Engineer: The target is a sigma-70 family RNA polymerase sigma factor from Candidatus Phytoplasma stylosanthis, possibly just one domain of it.
Target sequence: MIKKAFLKKAKTRETEKLLTLFLKDKKNLKLRDKIIKNYEEFVWKMVHSFQYYPKVIEKQDLFQEGILGLPKVLHKYEDIRYSFLNYAIDIIKSNLRELIRKCHIP
The binder is a 63-residue minibinder, and its starting sequence is the first template.
Starting sequence: EEDYSGLLRWLMERQRRRARRFFRSRGLDPDALDEAVARRGNFPPTLAGHREFREFIREFLRR

Predicted complex (target, then binder):
Amino acid sequence: MIKKAFLKKAKTRETEKLLTLFLKDKKNLKLRDKIIKNYEEFVWKMVHSFQYYPKVIEKQDLFQEGILGLPKVLHKYEDIRYSFLNYAIDIIKSNLRELIRKCHIP
Amino acid sequence: EEDYSGLLRWLMERQRRRARRFFRSRGLDPDALDEAVARRGNFPPTLAGHREFREFIREFLRR
Repeated sequence: MIKKAFLKKAKTRETEKLLTLFLKDKKNLKLRDKIIKNYEEFVWKMVHSFQYYPKVIEKQDLFQEGILGLPKVLHKYEDIRYSFLNYAIDIIKSNLRELIRKCHIP
Repeated sequence: EEDYSGLLRWLMERQRRRARRFFRSRGLDPDALDEAVARRGNFPPTLAGHREFREFIREFLRR
């Protein structure tokens, strides 16, 4: 617990520094992708929170759509005073619901 | 229009690693997966290529 919490805190601090840098240089796609990769576990948590989805959809599909939804959110994110995750949650969940809808599953 | 190619390569590598772990846990040869992917051909780092890769992995694991 303590060791896991310490590692999470260090990664969160790194990601906040990267977000600050990205807000000053939004053309840096390597930085963008590094920030997105640092949110990997958050995206998995959102995927695991989905109670219902079609059997043809695997959790990996939802994870992929969650990850691929973050670039647009990052390019729109401008105010460091607001949590990037809180800003992204509704947008990512909407993208996941859209993926589920496109599969047309009874 | 944003460049997703880096993330798509990363996602395909994650899927590959997960499928190899699944094979290993079943006592199967994880290199058989990589050989099958190579025989099928290139999966480009596009949304369509990633979809095809995912479906190929899923079908391969069901055999």

Analyst: Everything said here about structure and binding is computed; none of it has been measured.

Engineer: Take E2→V + R58→L. E2, in the binder's opening loop, rests against the target's H75, and R58, in helix 3, has only a fleeting contact with the target's E58. If this candidate were made, would it lose grip on the target?

Analyst: No, its predicted grip stays about the same, so the template stands. V2 lies against the target's K72 and H75, while L58 has no lasting contact. Probably little changes because R58 contributed little to begin with.

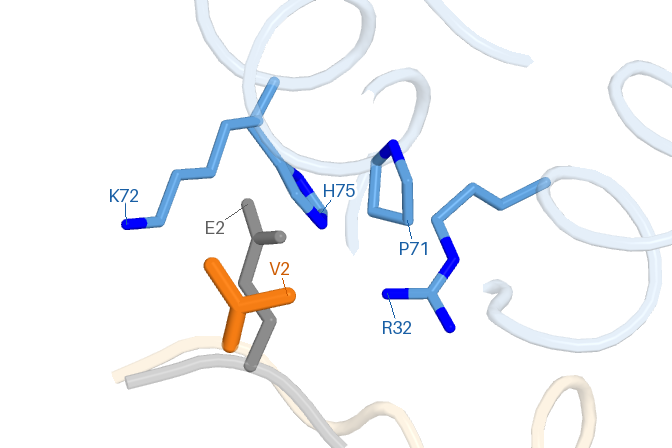
Close-up of E2→V with the target's R32, P71, K72 and H75; the old side chain is gray, the new one orange and the target's residues blue. The close-ups each come from a single predicted structure, whose polar contacts are dashed; the text follows the consensus of the predictions, so the two can differ.

Engineer: Now imagine a candidate that differs from the template only by E2→D + L11→R. L11, in helix 1, sits against the target's F63, Q64, I67 and L68. How would its affinity compare?

Analyst: Far lower, by prediction, and the template is kept. The model finds no reliable placement for this candidate, so there are no new contacts to read. A likely reason is that R11 brings a charge to a largely nonpolar patch, though the pair was not separated.

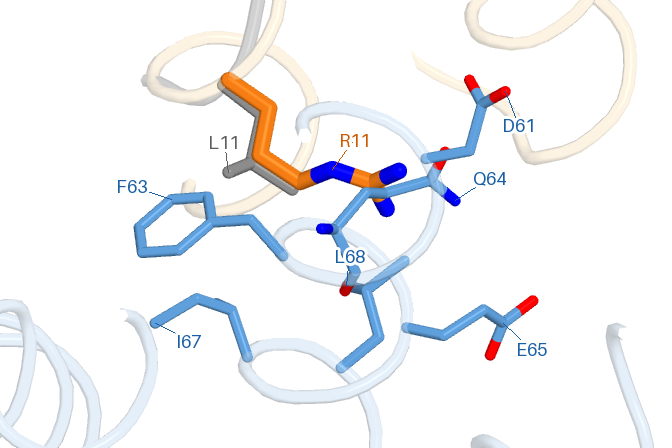
Close-up of L11→R, with the variant laid onto the earlier design's pose, near the target's F63, Q64, I67 and L68.

Engineer: How does Y4→N + H50→Y stack up against the template? Y4, in helix 1, lies on the target's L68 and P71; H50, in helix 3, touches the target's Q64 and hydrogen-bonds to it.

Analyst: Roughly level in predicted binding, and the template doesn't change. N4 makes only passing contact with the target's R32, L68 and P71, and Y50 still rests on Q64 but without the hydrogen bond. Neither original side chain looks essential in this pairing, perhaps because some contact survives at both places.

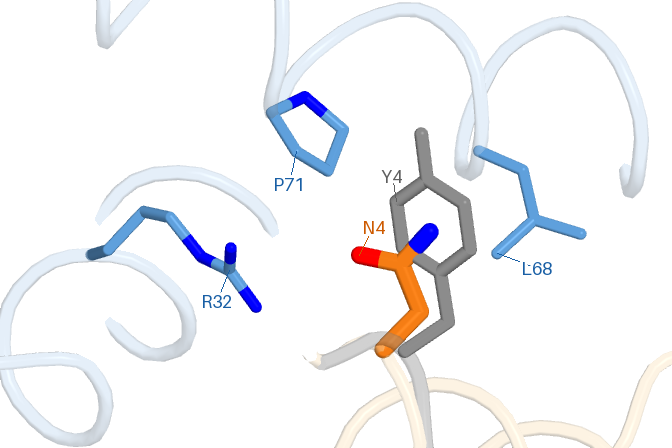
Close-up of Y4→N with the target's R32, L68 and P71.

Engineer: Next is W10→E + L11→Y, side by side in helix 1. W10 covers the target's K37, E40 and I67, and L11 still has its contacts with F63, Q64, I67 and L68. Is binding preserved, improved or reduced?

Analyst: Reduced, according to the prediction, so the template remains. The new side chains can't be placed with confidence. E10 gives up a broad aromatic surface and puts a negative charge near the target's E40, which may repel it; how much Y11 adds is unknown.

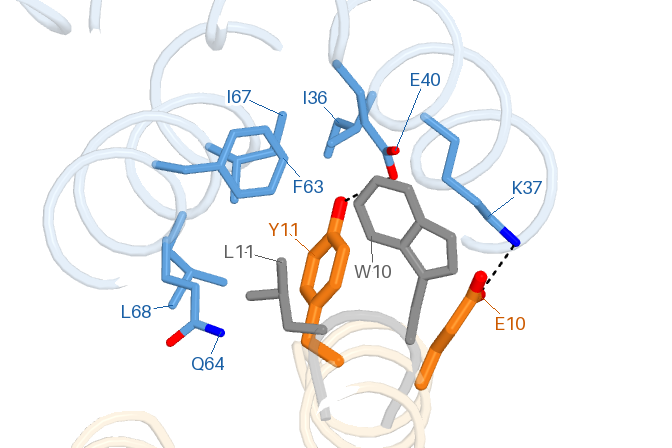
Close-up of W10→E + L11→Y with the target's K37, E40, F63, I67 and L68.

Engineer: Sort E2→G + L7→Y into one of three bins: stronger binder, weaker binder or no change. E2 touches H75, and L7, in helix 1, nestles among the target's D33, I36, I67 and P71.

Analyst: Weaker binder, by a wide predicted margin; the template is unchanged. No dependable pose emerges. Y7 is bulkier and more polar than leucine, so it may fit poorly beside I36 and I67, but G2 changed at the same time.

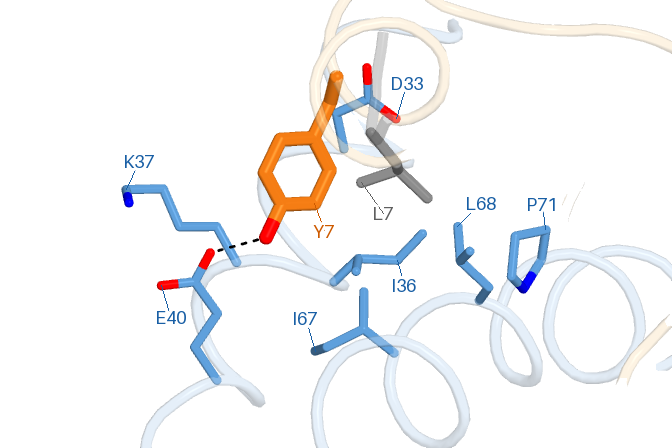
Close-up of L7→Y with the target's D33, I36, I67 and P71.

Engineer: Would you keep or drop Y4→N + R54→A? Y4 contacts L68 and P71, while R54, in helix 3, touches the target's D61 and forms a salt bridge with it.

Analyst: Either way; predicted binding doesn't shift, and the template stays put. Here N4 hydrogen-bonds to the target's R32 and rests on P71, while A54 reaches nothing steadily. The new hydrogen bond may offset the lost salt bridge, but the pair can't show that.

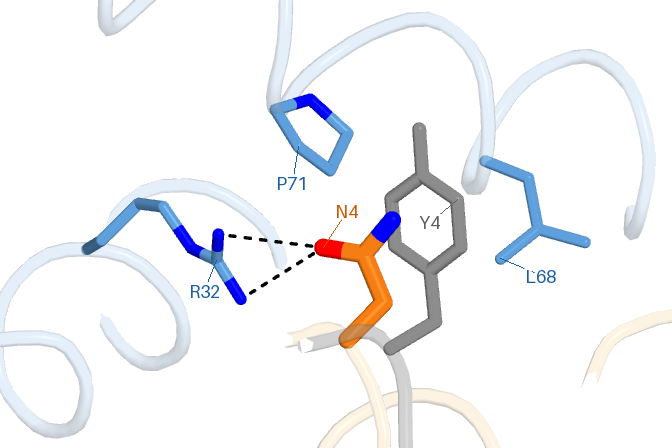
Close-up of Y4→N, from the pair with R54→A, with the target's R32, L68 and P71.

Engineer: If Y4→K + L11→V were made, would the candidate lose grip? Y4 sits on L68 and P71, and L11 on F63, Q64, I67 and L68.

Analyst: Yes, its grip is predicted to loosen, and the template is retained. K4 does find a hydrogen bond to the backbone of the target's L68 and still touches P71. V11, however, reaches only Q64 and I67, and the binder's R14 loses its contact with F63. The smaller side chain at 11 plausibly covers too little of the target.

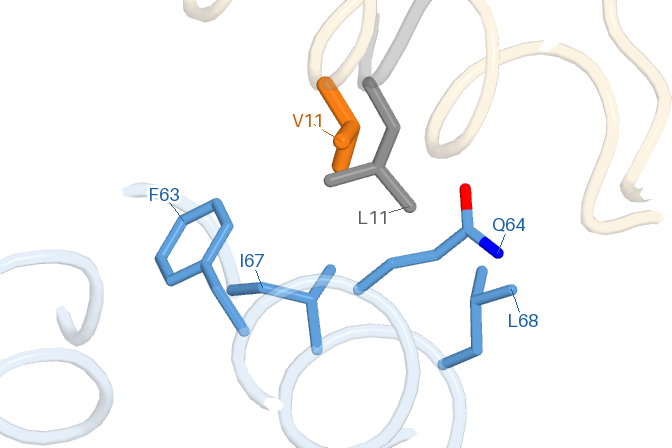
Close-up of L11→V with the target's F63, Q64, I67 and L68.

Engineer: Imagine the template with only L7→M + L11→D. L7 faces D33, I36, I67 and P71; L11 faces F63, Q64, I67 and L68. How does its affinity compare?

Analyst: Much lower, the model predicts, so the template carries on. It gives no trustworthy pose. D11 would set a negative charge against nonpolar I67 and L68, a likely problem; what M7 does on its own stays open.

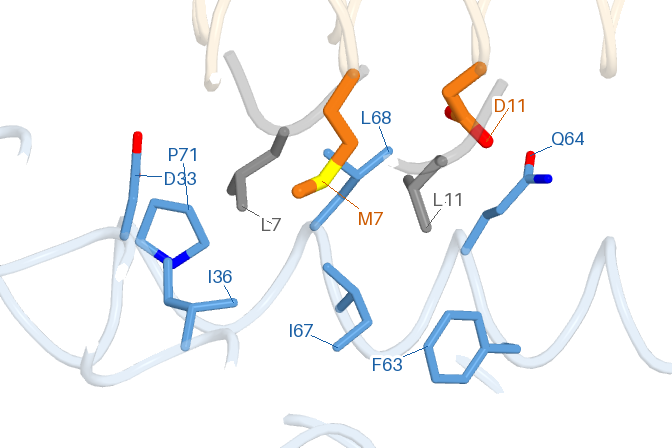
Close-up of L7→M + L11→D with the target's D33, I36, F63, I67, L68 and P71.

Engineer: How does E2→Q + L7→F stack up? The old residues are the E2 that meets H75 and the L7 that meets D33, I36, I67 and P71.

Analyst: Far behind the template in predicted binding, and the template holds. Once more the contacts can't be read. F7 is nonpolar like leucine, so if it is to blame, its larger ring is the likelier fault.

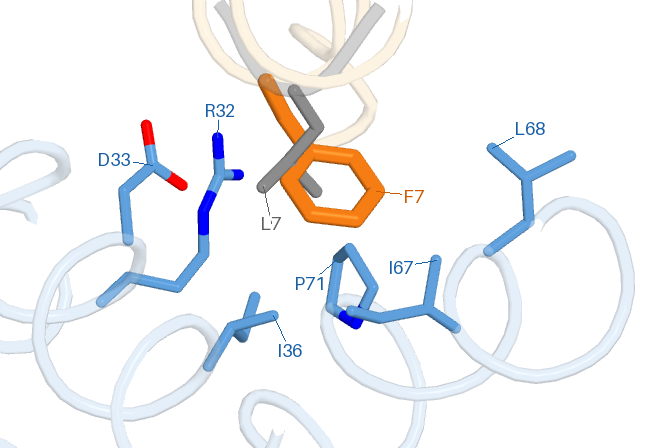
Close-up of L7→F with the target's D33, I36, I67, L68 and P71.

Engineer: Then Q15→R + H50→L. Q15, in helix 1, has no lasting contact with the target; H50 touches Q64 and hydrogen-bonds to it. Is binding preserved, improved or reduced?

Analyst: Improved, by prediction, so this candidate becomes the template, carrying R15 and L50. R15 forms salt bridges with the target's E58 and D61, rests on Q60 and hydrogen-bonds to Q64. L50 keeps its contact with Q64 but not the hydrogen bond, and the binder's W10 now also meets F63. A positive charge beside two acids is the natural explanation, though L50 may share the credit.

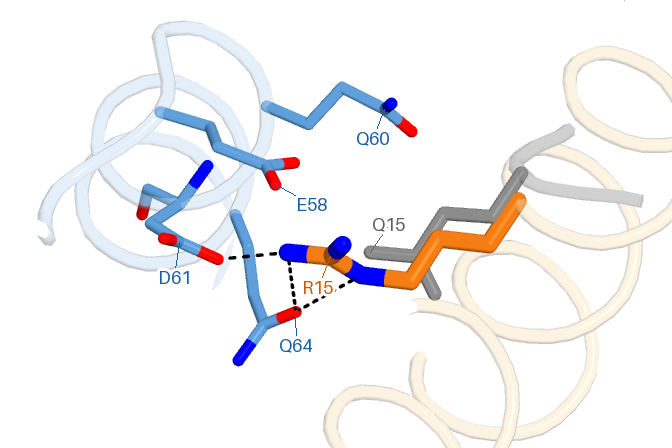
Close-up of Q15→R with the target's E58, Q60, D61 and Q64.

Engineer: On that new template, sort W10→Y + L11→F: stronger, weaker or no change? W10 now covers K37, E40, F63 and I67, and L11 still touches F63, Q64, I67 and L68.

Analyst: Weaker, and by a large predicted margin; the R15 and L50 template stays. The pose is too uncertain to interpret. Both replacements are aromatic, so aromaticity alone doesn't seem to be enough; size may matter, with Y10 smaller than tryptophan and F11 bulkier than leucine.

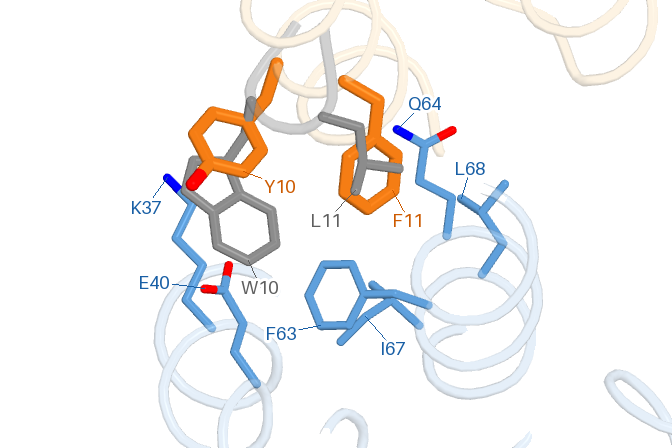
Close-up of W10→Y + L11→F with the target's K37, E40, F63, I67 and L68.

Engineer: Would you keep or drop E2→P + Y4→L? In this template E2 has no steady contact with the target, and Y4 touches only P71.

Analyst: Keep it; binding is predicted to improve, and P2 and L4 join the template. P2 settles against H75, and L4 keeps the contact with P71. Nonpolar leucine suits a proline neighbor, but the two substitutions can't be credited separately.

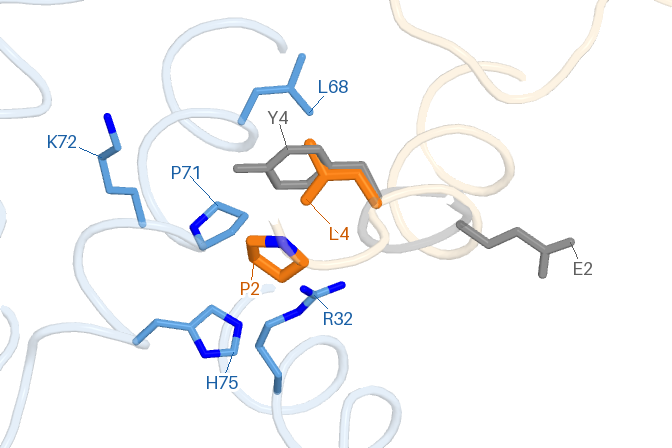
Close-up of E2→P + Y4→L with the target's P71 and H75.

Engineer: If R15→N + R18→T were made, would the candidate lose grip? R15 touches Q60, bridges to D61 and hydrogen-bonds to Q64. R18, also in helix 1, lies on Q60.

Analyst: Yes, its predicted grip loosens, so the template is unaltered. N15 keeps only the hydrogen bond to Q64, while T18 touches Q60 and hydrogen-bonds to it. The binder's R54 gains a salt bridge with the target's E58, and R58 gains one with D61, but R54 loses its packing against D61 and its hydrogen bond to the backbone of V56. Uncharged N15 can't replace the salt bridge to D61, which may be the main cost.

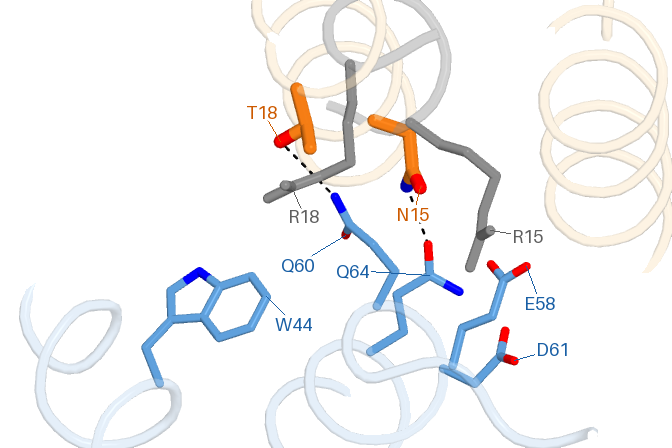
Close-up of R15→N + R18→T with the target's E58, Q60, D61 and Q64.

Engineer: Imagine only R18→G + L50→R added to the template. R18 lies on Q60, and L50 on Q64. How would the affinity compare?

Analyst: Lower than the template's, by prediction, and the template is kept. R50 gains a hydrogen bond to the target's Q64 and a salt bridge with E65, and the backbone of the binder's L11 hydrogen-bonds to Q64. Against that, G18 touches nothing steadily, R15 loses its links to D61 and Q64, and R54 loses its bond to the backbone of V56. The new polar contacts apparently don't repay those losses.

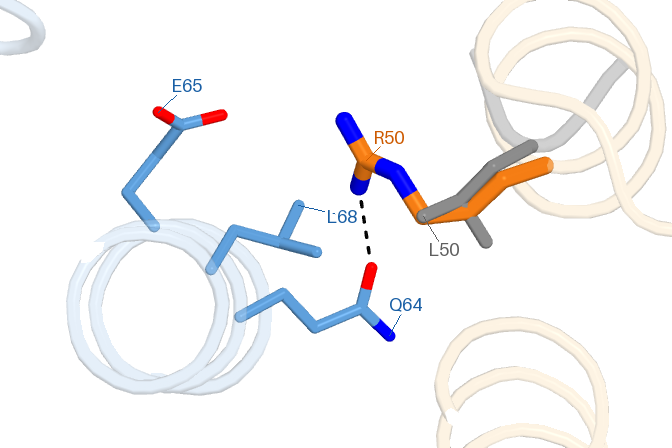
Close-up of L50→R with the target's Q64, E65 and L68.

Engineer: How does W10→R + R58→K stack up? W10 covers K37, F63 and I67 here, and R58 now bridges to the target's E58 and hydrogen-bonds to the backbone of V56.

Analyst: Far behind in predicted binding, so the template remains. No pose is firm enough to describe. R10 lacks tryptophan's aromatic surface and puts a positive charge near the target's K37, a plausible double penalty, though K58 is not cleared by this result.

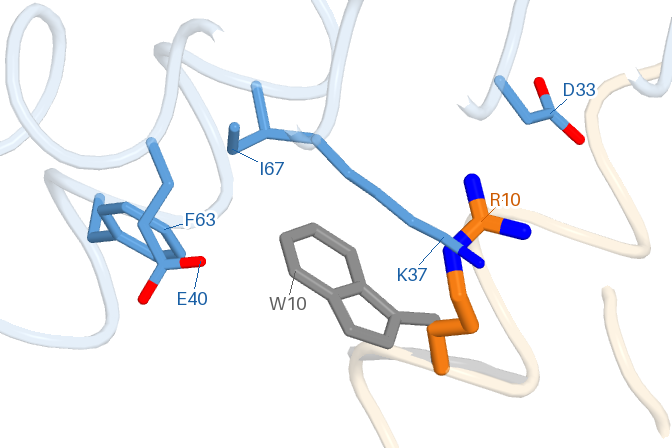
Close-up of W10→R, with the variant laid onto the earlier design's pose, near the target's K37, E40, F63 and I67.

Engineer: Is binding preserved, improved or reduced after R15→M + R54→F? R15 has its contacts with Q60, D61 and Q64. R54 touches and bridges to D61 and hydrogen-bonds to the backbone of V56.

Analyst: Reduced, and heavily, in the prediction; the template is not replaced. The model is unsure where this candidate sits. Both substitutions remove a positive charge near D61, which probably hurts, but their shares can't be told apart.

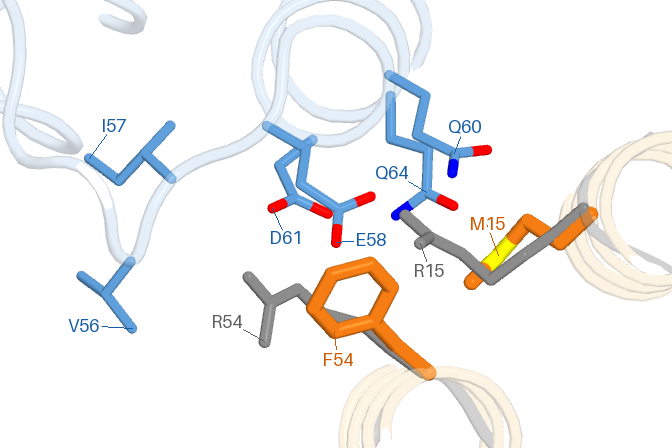
Close-up of R15→M + R54→F, with the variant laid onto the earlier design's pose, near the target's V56, Q60, D61 and Q64.

Engineer: Sort R14→L + R58→K. R14, in helix 1, touches F63 and forms a salt bridge with E40; R58 bridges to E58 and bonds to the backbone of V56.

Analyst: Stronger binder, by prediction, so L14 and K58 enter the template. L14 keeps F63 but gives up the bridge to E40. K58 lies on E58 and bridges to D61. The backbone of the binder's L7 gains a hydrogen bond to the target's D33, and L47, in helix 3, now reaches L68. There are losses too: W10 and L11 no longer touch F63, and R54 drops its bond to V56. Nonpolar L14 may suit aromatic F63 better than a charged side chain, but the pair shares the credit.

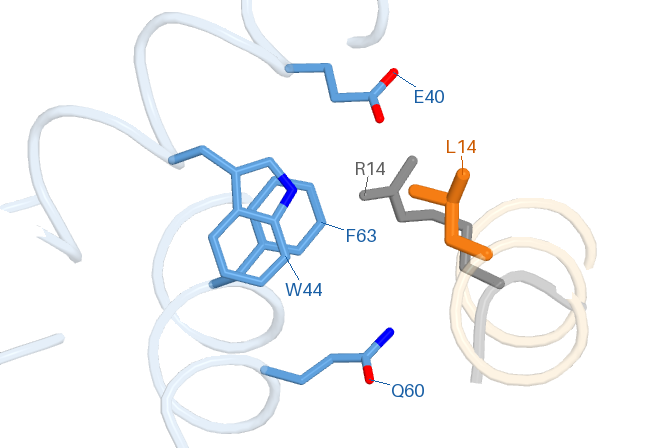
Close-up of R14→L with the target's E40, W44, Q60 and F63.

Engineer: Where does that leave the template?

Analyst: That last candidate is the best overall, with predicted binding far better than the starting design's. It carries E2→P, Y4→L, R14→L, Q15→R, H50→L and R58→K.
Final sequence: EPDLSGLLRWLMELRRRRARRFFRSRGLDPDALDEAVARRGNFPPTLAGLREFREFIKEFLRR

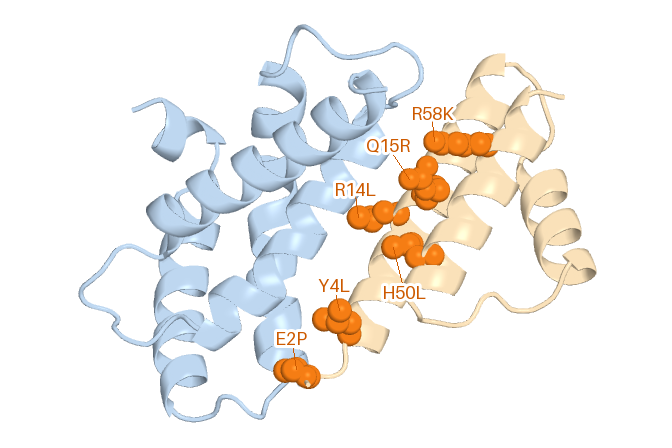
The whole final complex, with the target pale blue, the binder pale orange, and the side chains that differ from the start shown as orange spheres.

Engineer: So what does this target want from a binder?

Analyst: The predictions favor a nonpolar core on helix 1. L7 should stay leucine, against the target's I36, I67 and P71: Y, M and F all appear in much weaker candidates. L11 should too, against I67 and L68, since R, Y, V, D and F all come with losses. W10 should keep its broad aromatic surface over K37, E40 and I67; E, Y and R each accompany a decline. Every one of those tests changed a second residue, so the pattern is stronger than any single case.

Engineer: And around that core?

Analyst: A positive charge at 15 is favored, facing D61, Q60 and Q64; N and M there both come with weaker predicted binding. R18 is worth keeping over Q60, though its two replacements were never tested alone. Leucine at 14 suits F63 in the best design, even without the bridge to E40. At 50, leucine against Q64 belongs to an improved pair, tyrosine to a level one and arginine to a weaker one.

Engineer: Where is there freedom?

Analyst: Position 2 tolerates V, and P belongs to an improved pair. Position 4 tolerates N, while L against P71 appears in a better candidate. R54 can become A without a predicted loss in the starting design, but F comes with a large one alongside R15→M. At 58, L is level, and K appears in both a much weaker candidate and the best one, so its partner matters. Above all, avoid putting charge into the core at 7, 10 and 11 or resizing its side chains, and avoid stripping positive charge from the side facing D61.